The starting design is a 116-residue nanobody that sits against helices and adjoining loops of a CARD domain-containing protein from Pseudocrenilabrinae, mainly through its CDR2 and framework. All structures and binding effects described here are computed predictions, not experimental findings.

Target sequence: ALSEKPKKKENKQKAKKKGQKHFVDEHRSKLIQRVSNIAPILDDLLQKDFIDEEVYADIRAHKTPQEKMRNLLSHIVKDGDTSKEAFYQVLRKHQKMLIENLIQNSTK

Starting nanobody: EVQLVESGGGLVQPGRSLTLSCAASGFTSRIYQMGWYRQAPGKQRELVAAIIRKYRIYADSVKGRFTISRDNAKNSIYLQMNSLRPEDTALYYCAAGLRGTSPDYWGQGTQVTVSS

Backbone model:
């Protein structure tokens, strides 16, 4: 071509907007470190059918809260953005003080 | 072929109401979750409301003003938006997901503009 024209950005429809992170992704390591009482969260998620019996049993088989949360998060993230938001609402119910602290420190 | 088609967007004055619709077609498995997201220019896409099986969730900013509902016979969801504010201005997307499958399916969006 005689002059170079800006080509259109192909593949934008597959790429998510740069810099967008769900709360669950943004605070992954702190959730793993700081959530110690997982059982009420797991029970609530199972009751709401947000995880199935196989996932519930798999998570409970882990020995430490950190391993349980790590495994739970891998399942939640795999199920997509609506699943992450549903999980966030469950966290806000069962871990209100922690979640409020993480929000305040991130947005200040 | 899977399709999600949003409708009902438009220009409305503050304080007025609008109903969005999303019709799903082409799914061969049961839709586990459907919902509405919105994205304003320069902002992150955010959840507005969703139905997961029988459980409804809402963003804090819309609780008490917006109501999500489902018509299983039409494989559709609706968003009743009352007491609209300028900050509700956004492109509203319908999304649907199957259990254990990511990413969700997305529509092309319908514009809602709340302005005097």
């Amino acid at each position: 071509a005689l002059s170079e024209k800006p080509k259109k950005k192909e593949n934008k429809q597959k790429a998510k907007k740069k810099g967008q992170k769900h709360f669950v992704d943004e605070h992954r390591s702190k959730l793993i470190q700081r959530v110690s009482n997982i059982a009420p969260i797991l029970d609530d998620l199972l009751q709401k059918d947000f995880i199935d019996e196989e996932v519930y049993a798999d998570i409970r088989a882990h020995k430490t809260p950190q391993e349980k949360m790590r495994n739970l998060l891998s399942h939640i993230v795999k199920d997509g953005d609506t699943s992450k938001e549903a999980f966030y609402q469950v966290l806000r119910k069962h871990q209100k003080m922690l979640i409020e602290n993480l929000i305040q420190n991130s947005t200040k | 072929e899977v399709q999600l088609v949003e409708s009902g967007g438009g220009l409305v004055q503050p304080g007025r109401s609008l109903t969005l619709s999303c019709a799903a077609s082409g799914f061969t498995s049961r839709i586990y979750q459907m919902g509405w997201y919105r994205q304003a220019p320069g902002k992150q896409r955010e959840l507005v409301a969703a139905i997961i099986r029988k459980y409804r969730i809402y963003a804090d900013s819309v609780k008490g003003r917006f109501t999500i509902s489902r018509d299983n016979a039409k494989n559709s969801i609706y968003l009743q938006m009352n007491s609209l504010r300028p900050e509700d201005t956004a492109l509203y997307y319908c999304a649907a997901g199957l259990r254990g499958t990511s990413p969700d399916y997305w529509g092309q969006g319908t514009q809602v503009t709340v302005s005097s």

Numbering runs sequentially along each chain and follows no antibody scheme. In CDR2, Ile52 and Tyr55 rest on target Phe50, Arg53 forms a salt bridge with target Asp49, and Ile57 lies over target Glu85 and Ala86. Framework Tyr37 and CDR3 Asp104 hydrogen-bond to target Thr82. Each trial mutates the baseline, the best design so far, and is compared with it.

Trial 1 changes binder glutamine 33 to methionine and lysine 54 to glutamate, and the score is essentially unchanged. The pose shifts: position 33 eases off target Thr82, while framework Leu47 gains contact there. Position 54 has no lasting partner with either charge. Neither mutation is kept.

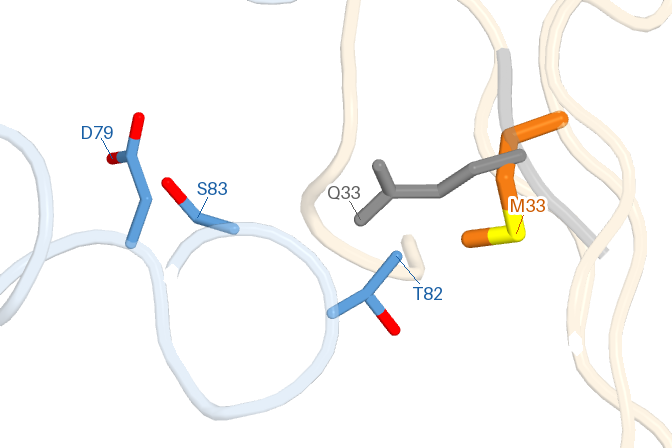
Glutamine 33 to methionine near target Asp79, Thr82 and Ser83, with the old side chain gray, the new one orange and target residues blue. Each close-up shows one of several predicted models, with close polar atoms joined by dashes; the text goes by what most predictions agree on, which may be fewer bonds.

Trial 2, serine 102 to arginine in CDR3, is inferior by the score. The serine only grazes target Lys78, Asp79 and Gly80, and the variant cannot be placed reliably, so contacts offer no explanation.

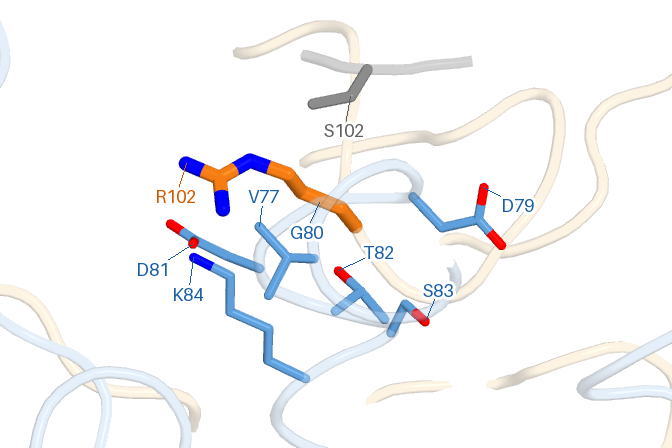
Serine 102 to arginine, overlaid on the earlier pose near target Asp79 and Gly80.

Trial 3 combines threonine 101 to leucine with serine 102 to arginine, and the modelled interaction gets much stronger. The threonine merely brushes target Lys78 and Asp79, whereas the leucine, in a shifted pose, settles against target Phe50, Thr82 and Ser83. Binder Arg102 and Tyr32 gain hydrogen bonds to the target backbone at Lys78 and Asp49, respectively. Only the leucine separates this variant from trial 2, and it probably helps by covering the nonpolar Phe50 ring. Both mutations enter the baseline.

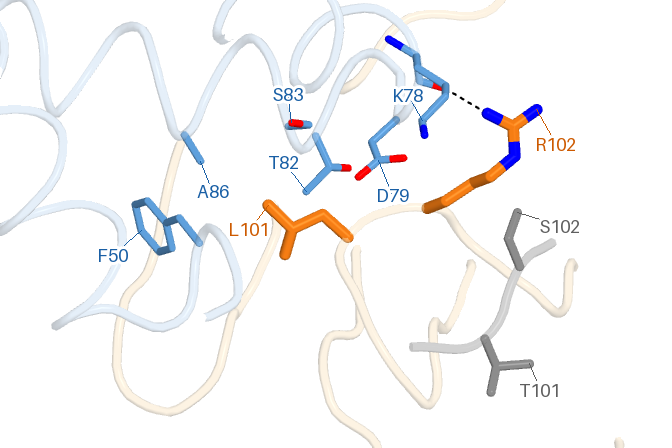
Threonine 101 to leucine and serine 102 to arginine near target Phe50, Lys78 and Thr82, with the old binder overlaid on the new pose.

Trial 4 changes isoleucine 57 to leucine and leucine 101 to serine, and is far inferior by the score. Position 57 keeps target Ala86 but loses Thr82, Glu85 and Gln89, while the small, polar Ser101 leaves the target's Phe50 patch. Either loss of packing could be responsible.

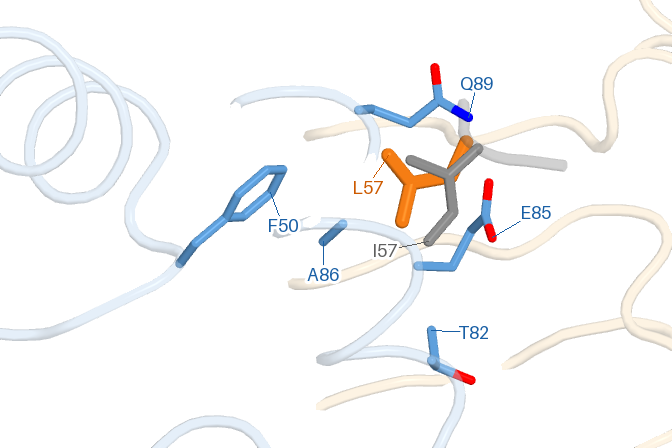
Isoleucine 57 to leucine near target Thr82, Glu85, Ala86 and Gln89.

In trial 5, isoleucine 52 to tryptophan and tyrosine 58 to leucine make the modelled interaction much weaker. In the baseline, Ile52 fits against target Phe50 and Thr82, and Tyr58 skims target Glu85 and Gln89. The variant has no dependable pose. Tryptophan may be too bulky here, though its effect is not isolated.

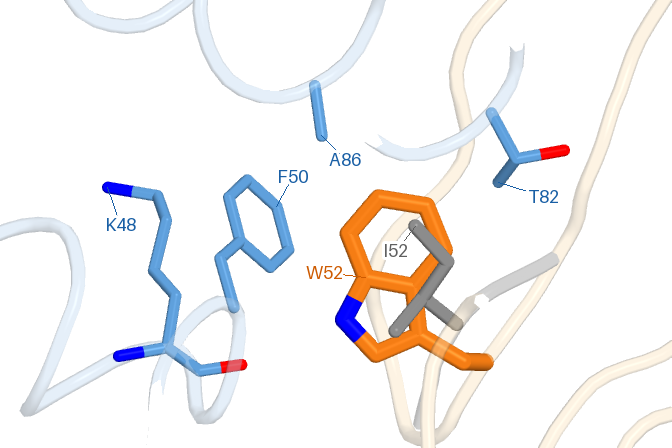
Isoleucine 52 to tryptophan, overlaid on the earlier pose near target Phe50 and Thr82.

Trial 6, tyrosine 32 to lysine in CDR1, is superior by the score. Lysine retains the hydrogen bond to the backbone of target Asp49 and adds packing and a salt bridge with that residue, so charge pairing is a likely reason. The CDR3 backbone at Leu101 and Arg102 also gains hydrogen bonds to target Asp79. Lys32 is carried forward.

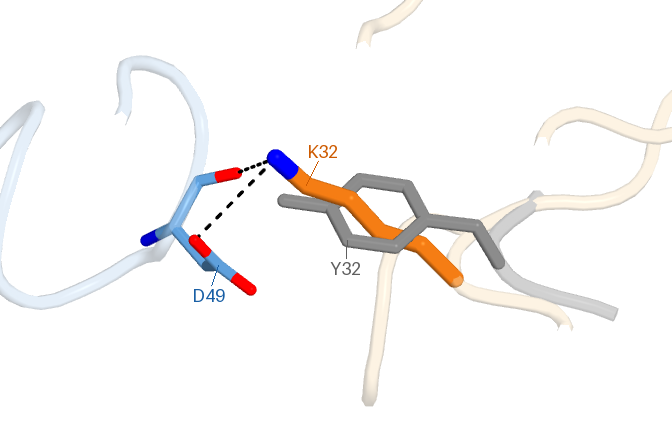
Tyrosine 32 to lysine beside target Asp49.

Trial 7 turns arginine 53 to tyrosine, and the modelled interaction weakens sharply. The neutral ring cannot replace arginine's salt bridge to target Asp49 and hardly reaches that residue. Binder Lys32 also loses its hydrogen bond there, suggesting that the lysine does not make the arginine redundant.

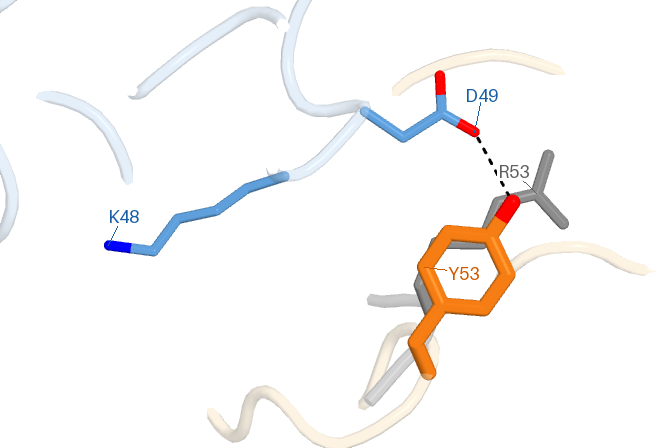
Arginine 53 to tyrosine beside target Lys48 and Asp49.

Trial 8 pairs isoleucine 52 to tryptophan with leucine 101 to asparagine and is far inferior by the score. Both original side chains lie against target Phe50 and Thr82, and no reliable pose emerges after the change. Extra bulk at one position, polarity at the other, or both may spoil this shared patch.

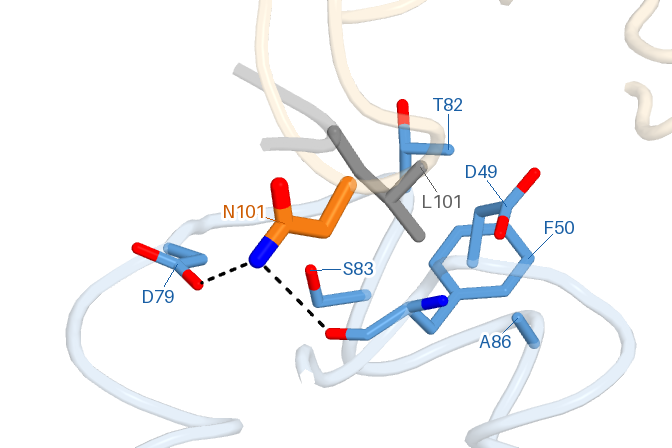
Leucine 101 to asparagine near target Phe50, Thr82 and Ser83.

With tyrosine 55 to methionine, trial 9 gives a much weaker modelled interaction. The tyrosine leans on target Lys48 and Phe50. A flexible chain may be a poor substitute for its flat ring, although the variant's placement is too uncertain to show this.

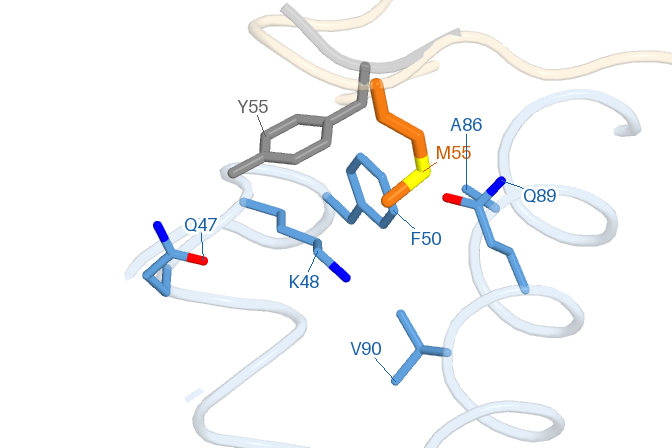
Tyrosine 55 to methionine, overlaid on the earlier pose near target Lys48 and Phe50.

Trial 10, arginine 102 to tryptophan, is inferior by a wide margin in the score. Tryptophan lies against target Lys5, Asp79 and Gly80, but this position's hydrogen bonds to target Lys78 and Asp79 disappear. Packing apparently does not compensate for polar bonds along this stretch.

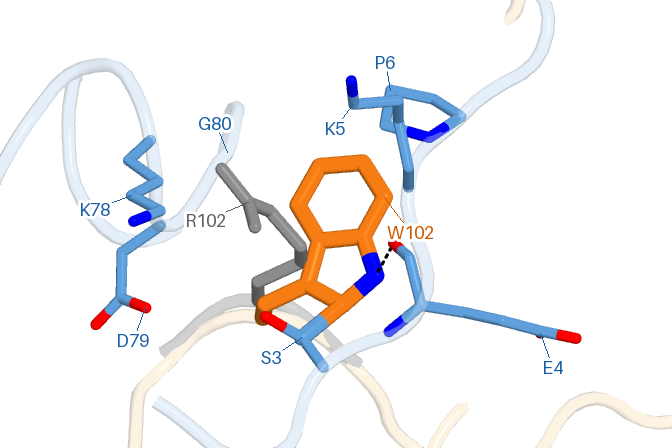
Arginine 102 to tryptophan near target Lys5, Lys78 and Asp79, with the old binder overlaid on the new pose.

Trial 11 changes tyrosine 55 to phenylalanine and leucine 101 to isoleucine, and the modelled interaction gets much weaker. Both baseline residues contact target Phe50, and the variant lacks a trustworthy pose. The missing hydroxyl, the relocated branch, or both may matter, so hydrophobicity alone seems insufficient.

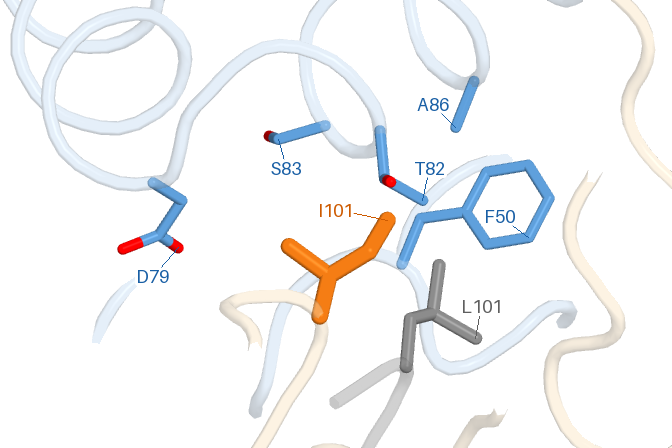
Leucine 101 to isoleucine near target Phe50, Thr82 and Ser83.

Trial 12, tyrosine 55 to glutamine with arginine 56 to asparagine, is inferior by the score. Glutamine still reaches target Lys48 and Phe50, though without an aromatic face. Position 56 loses its backbone hydrogen bond to target Gln89, and binder Leu47 leaves target Asp81. The two mutations' effects cannot be separated.

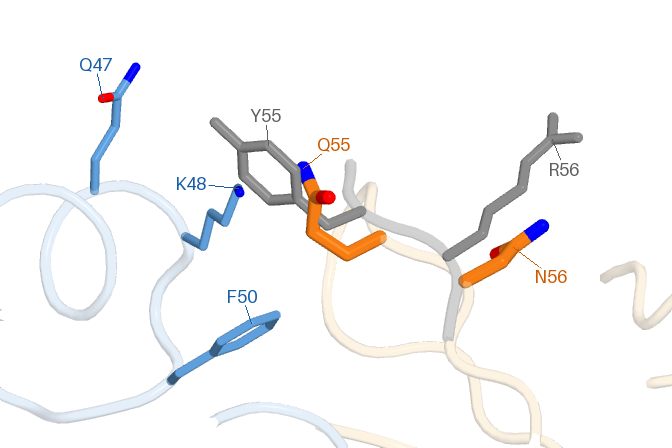
Tyrosine 55 to glutamine and arginine 56 to asparagine, with target Gln47, Lys48 and Phe50.

Trial 13 takes lysine 32 to asparagine, and the modelled interaction gets weaker. The shorter, neutral side chain gives up the salt bridge, hydrogen bond and packing with target Asp49. This agrees with trial 6 in suggesting that a long, positive side chain suits the position.

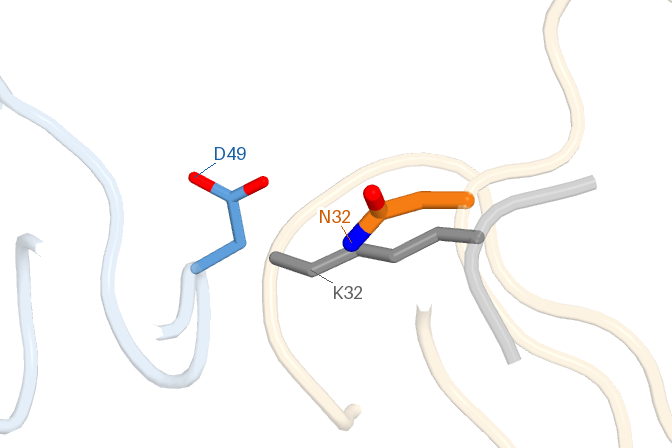
Lysine 32 to asparagine beside target Asp49.

In trial 14, leucine 101 to arginine and arginine 102 to aspartate leave the design far inferior by the score. Its pose is unresolved. Judging from the baseline, the first mutation would put a charge against target Phe50 and the second an acid beside target Asp79, and either could be costly.

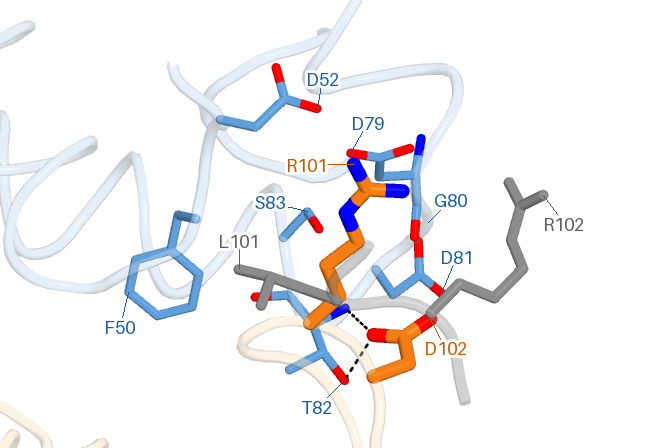
Leucine 101 to arginine and arginine 102 to aspartate near target Phe50, Asp79 and Thr82.

Trial 15 changes lysine 32 to tyrosine and isoleucine 57 to alanine, greatly weakening the modelled interaction. Tyrosine cannot form the salt bridge to target Asp49, and alanine has little bulk to lay over target Glu85 and Ala86. The variant cannot be placed with confidence, unlike the trial 3 design, from which it differs only at position 57. That suggests the isoleucine helps seat the binder.

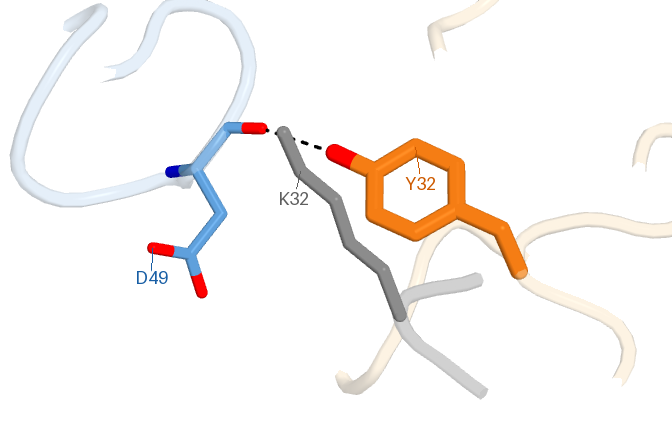
Lysine 32 to tyrosine beside target Asp49.

Trial 16, isoleucine 52 to serine, is far inferior by the score. Serine holds neither target Phe50 nor Thr82, and binder Lys32 lets go of target Asp49. Binder Lys54 forms a salt bridge there instead, which apparently cannot make up for the lost nonpolar packing.

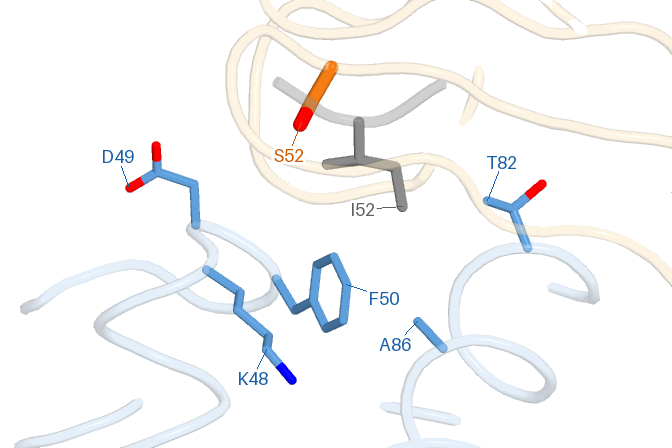
Isoleucine 52 to serine near target Asp49, Phe50 and Thr82.

Trial 17 combines glutamine 33 to methionine with arginine 56 to proline, and the modelled interaction gets stronger. The contacts do not explain why: Met33 gains only a light touch on target Thr82, and position 56 loses its backbone hydrogen bond to target Gln89. The pose shifts, and proline may stiffen CDR2 in a useful shape, but neither mutation is tested alone. Both are kept.

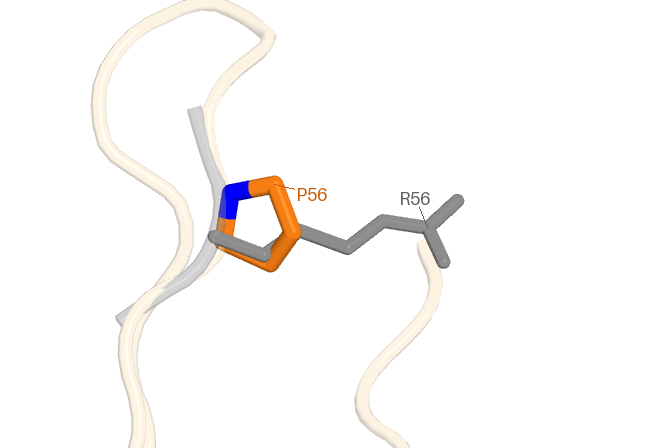
Arginine 56 to proline, with the old binder overlaid on the new pose and no target residue near enough to draw.

Trial 18 changes isoleucine 57 to glycine and arginine 102 to threonine, and is far inferior by the score. Glycine removes the side chain that covers target Glu85, Ala86 and Gln89, while threonine may disturb the hydrogen bonds to target Lys78 and Asp79. Without a reliable pose, both explanations remain tentative.

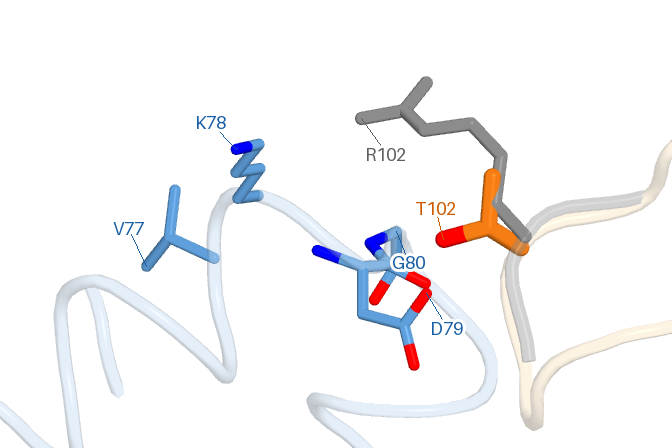
Arginine 102 to threonine, overlaid on the earlier pose near target Lys78 and Asp79.

The best design overall comes from trial 17. It carries tyrosine 32 to lysine, glutamine 33 to methionine, arginine 56 to proline, threonine 101 to leucine and serine 102 to arginine. It is far superior to the start by the score, and its interface is predicted with confidence.

Final nanobody: EVQLVESGGGLVQPGRSLTLSCAASGFTSRIKMMGWYRQAPGKQRELVAAIIRKYPIYADSVKGRFTISRDNAKNSIYLQMNSLRPEDTALYYCAAGLRGLRPDYWGQGTQVTVSS

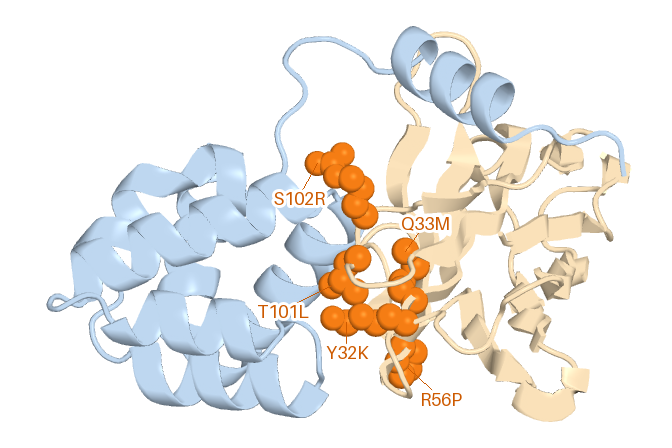
The whole final complex, with the target pale blue, the binder pale orange and side chains that differ from the start as orange spheres.

The predictions favor a binder that surrounds target Phe50 with closely fitting side chains: isoleucine at 52, tyrosine at 55 and leucine at 101. Beside that patch, they favor long, positive side chains at binder positions 32 and 53, both paired with target Asp49. Binder Ile57 covers the target helix around Ala86, and framework Tyr37, Leu47 and Asp60 add contacts that no trial tests. Arginine suits position 102, where it hydrogen-bonds to target Lys78 and Asp79, but it is favored only alongside Leu101.

By the same predictions, the changes to avoid are serine at 52, methionine at 55, tryptophan at 102 and loss of the positive charge at 32 or 53. Tryptophan at 52 and replacements for Ile57 or Leu101 also look unfavorable, though that evidence comes mostly from paired mutations.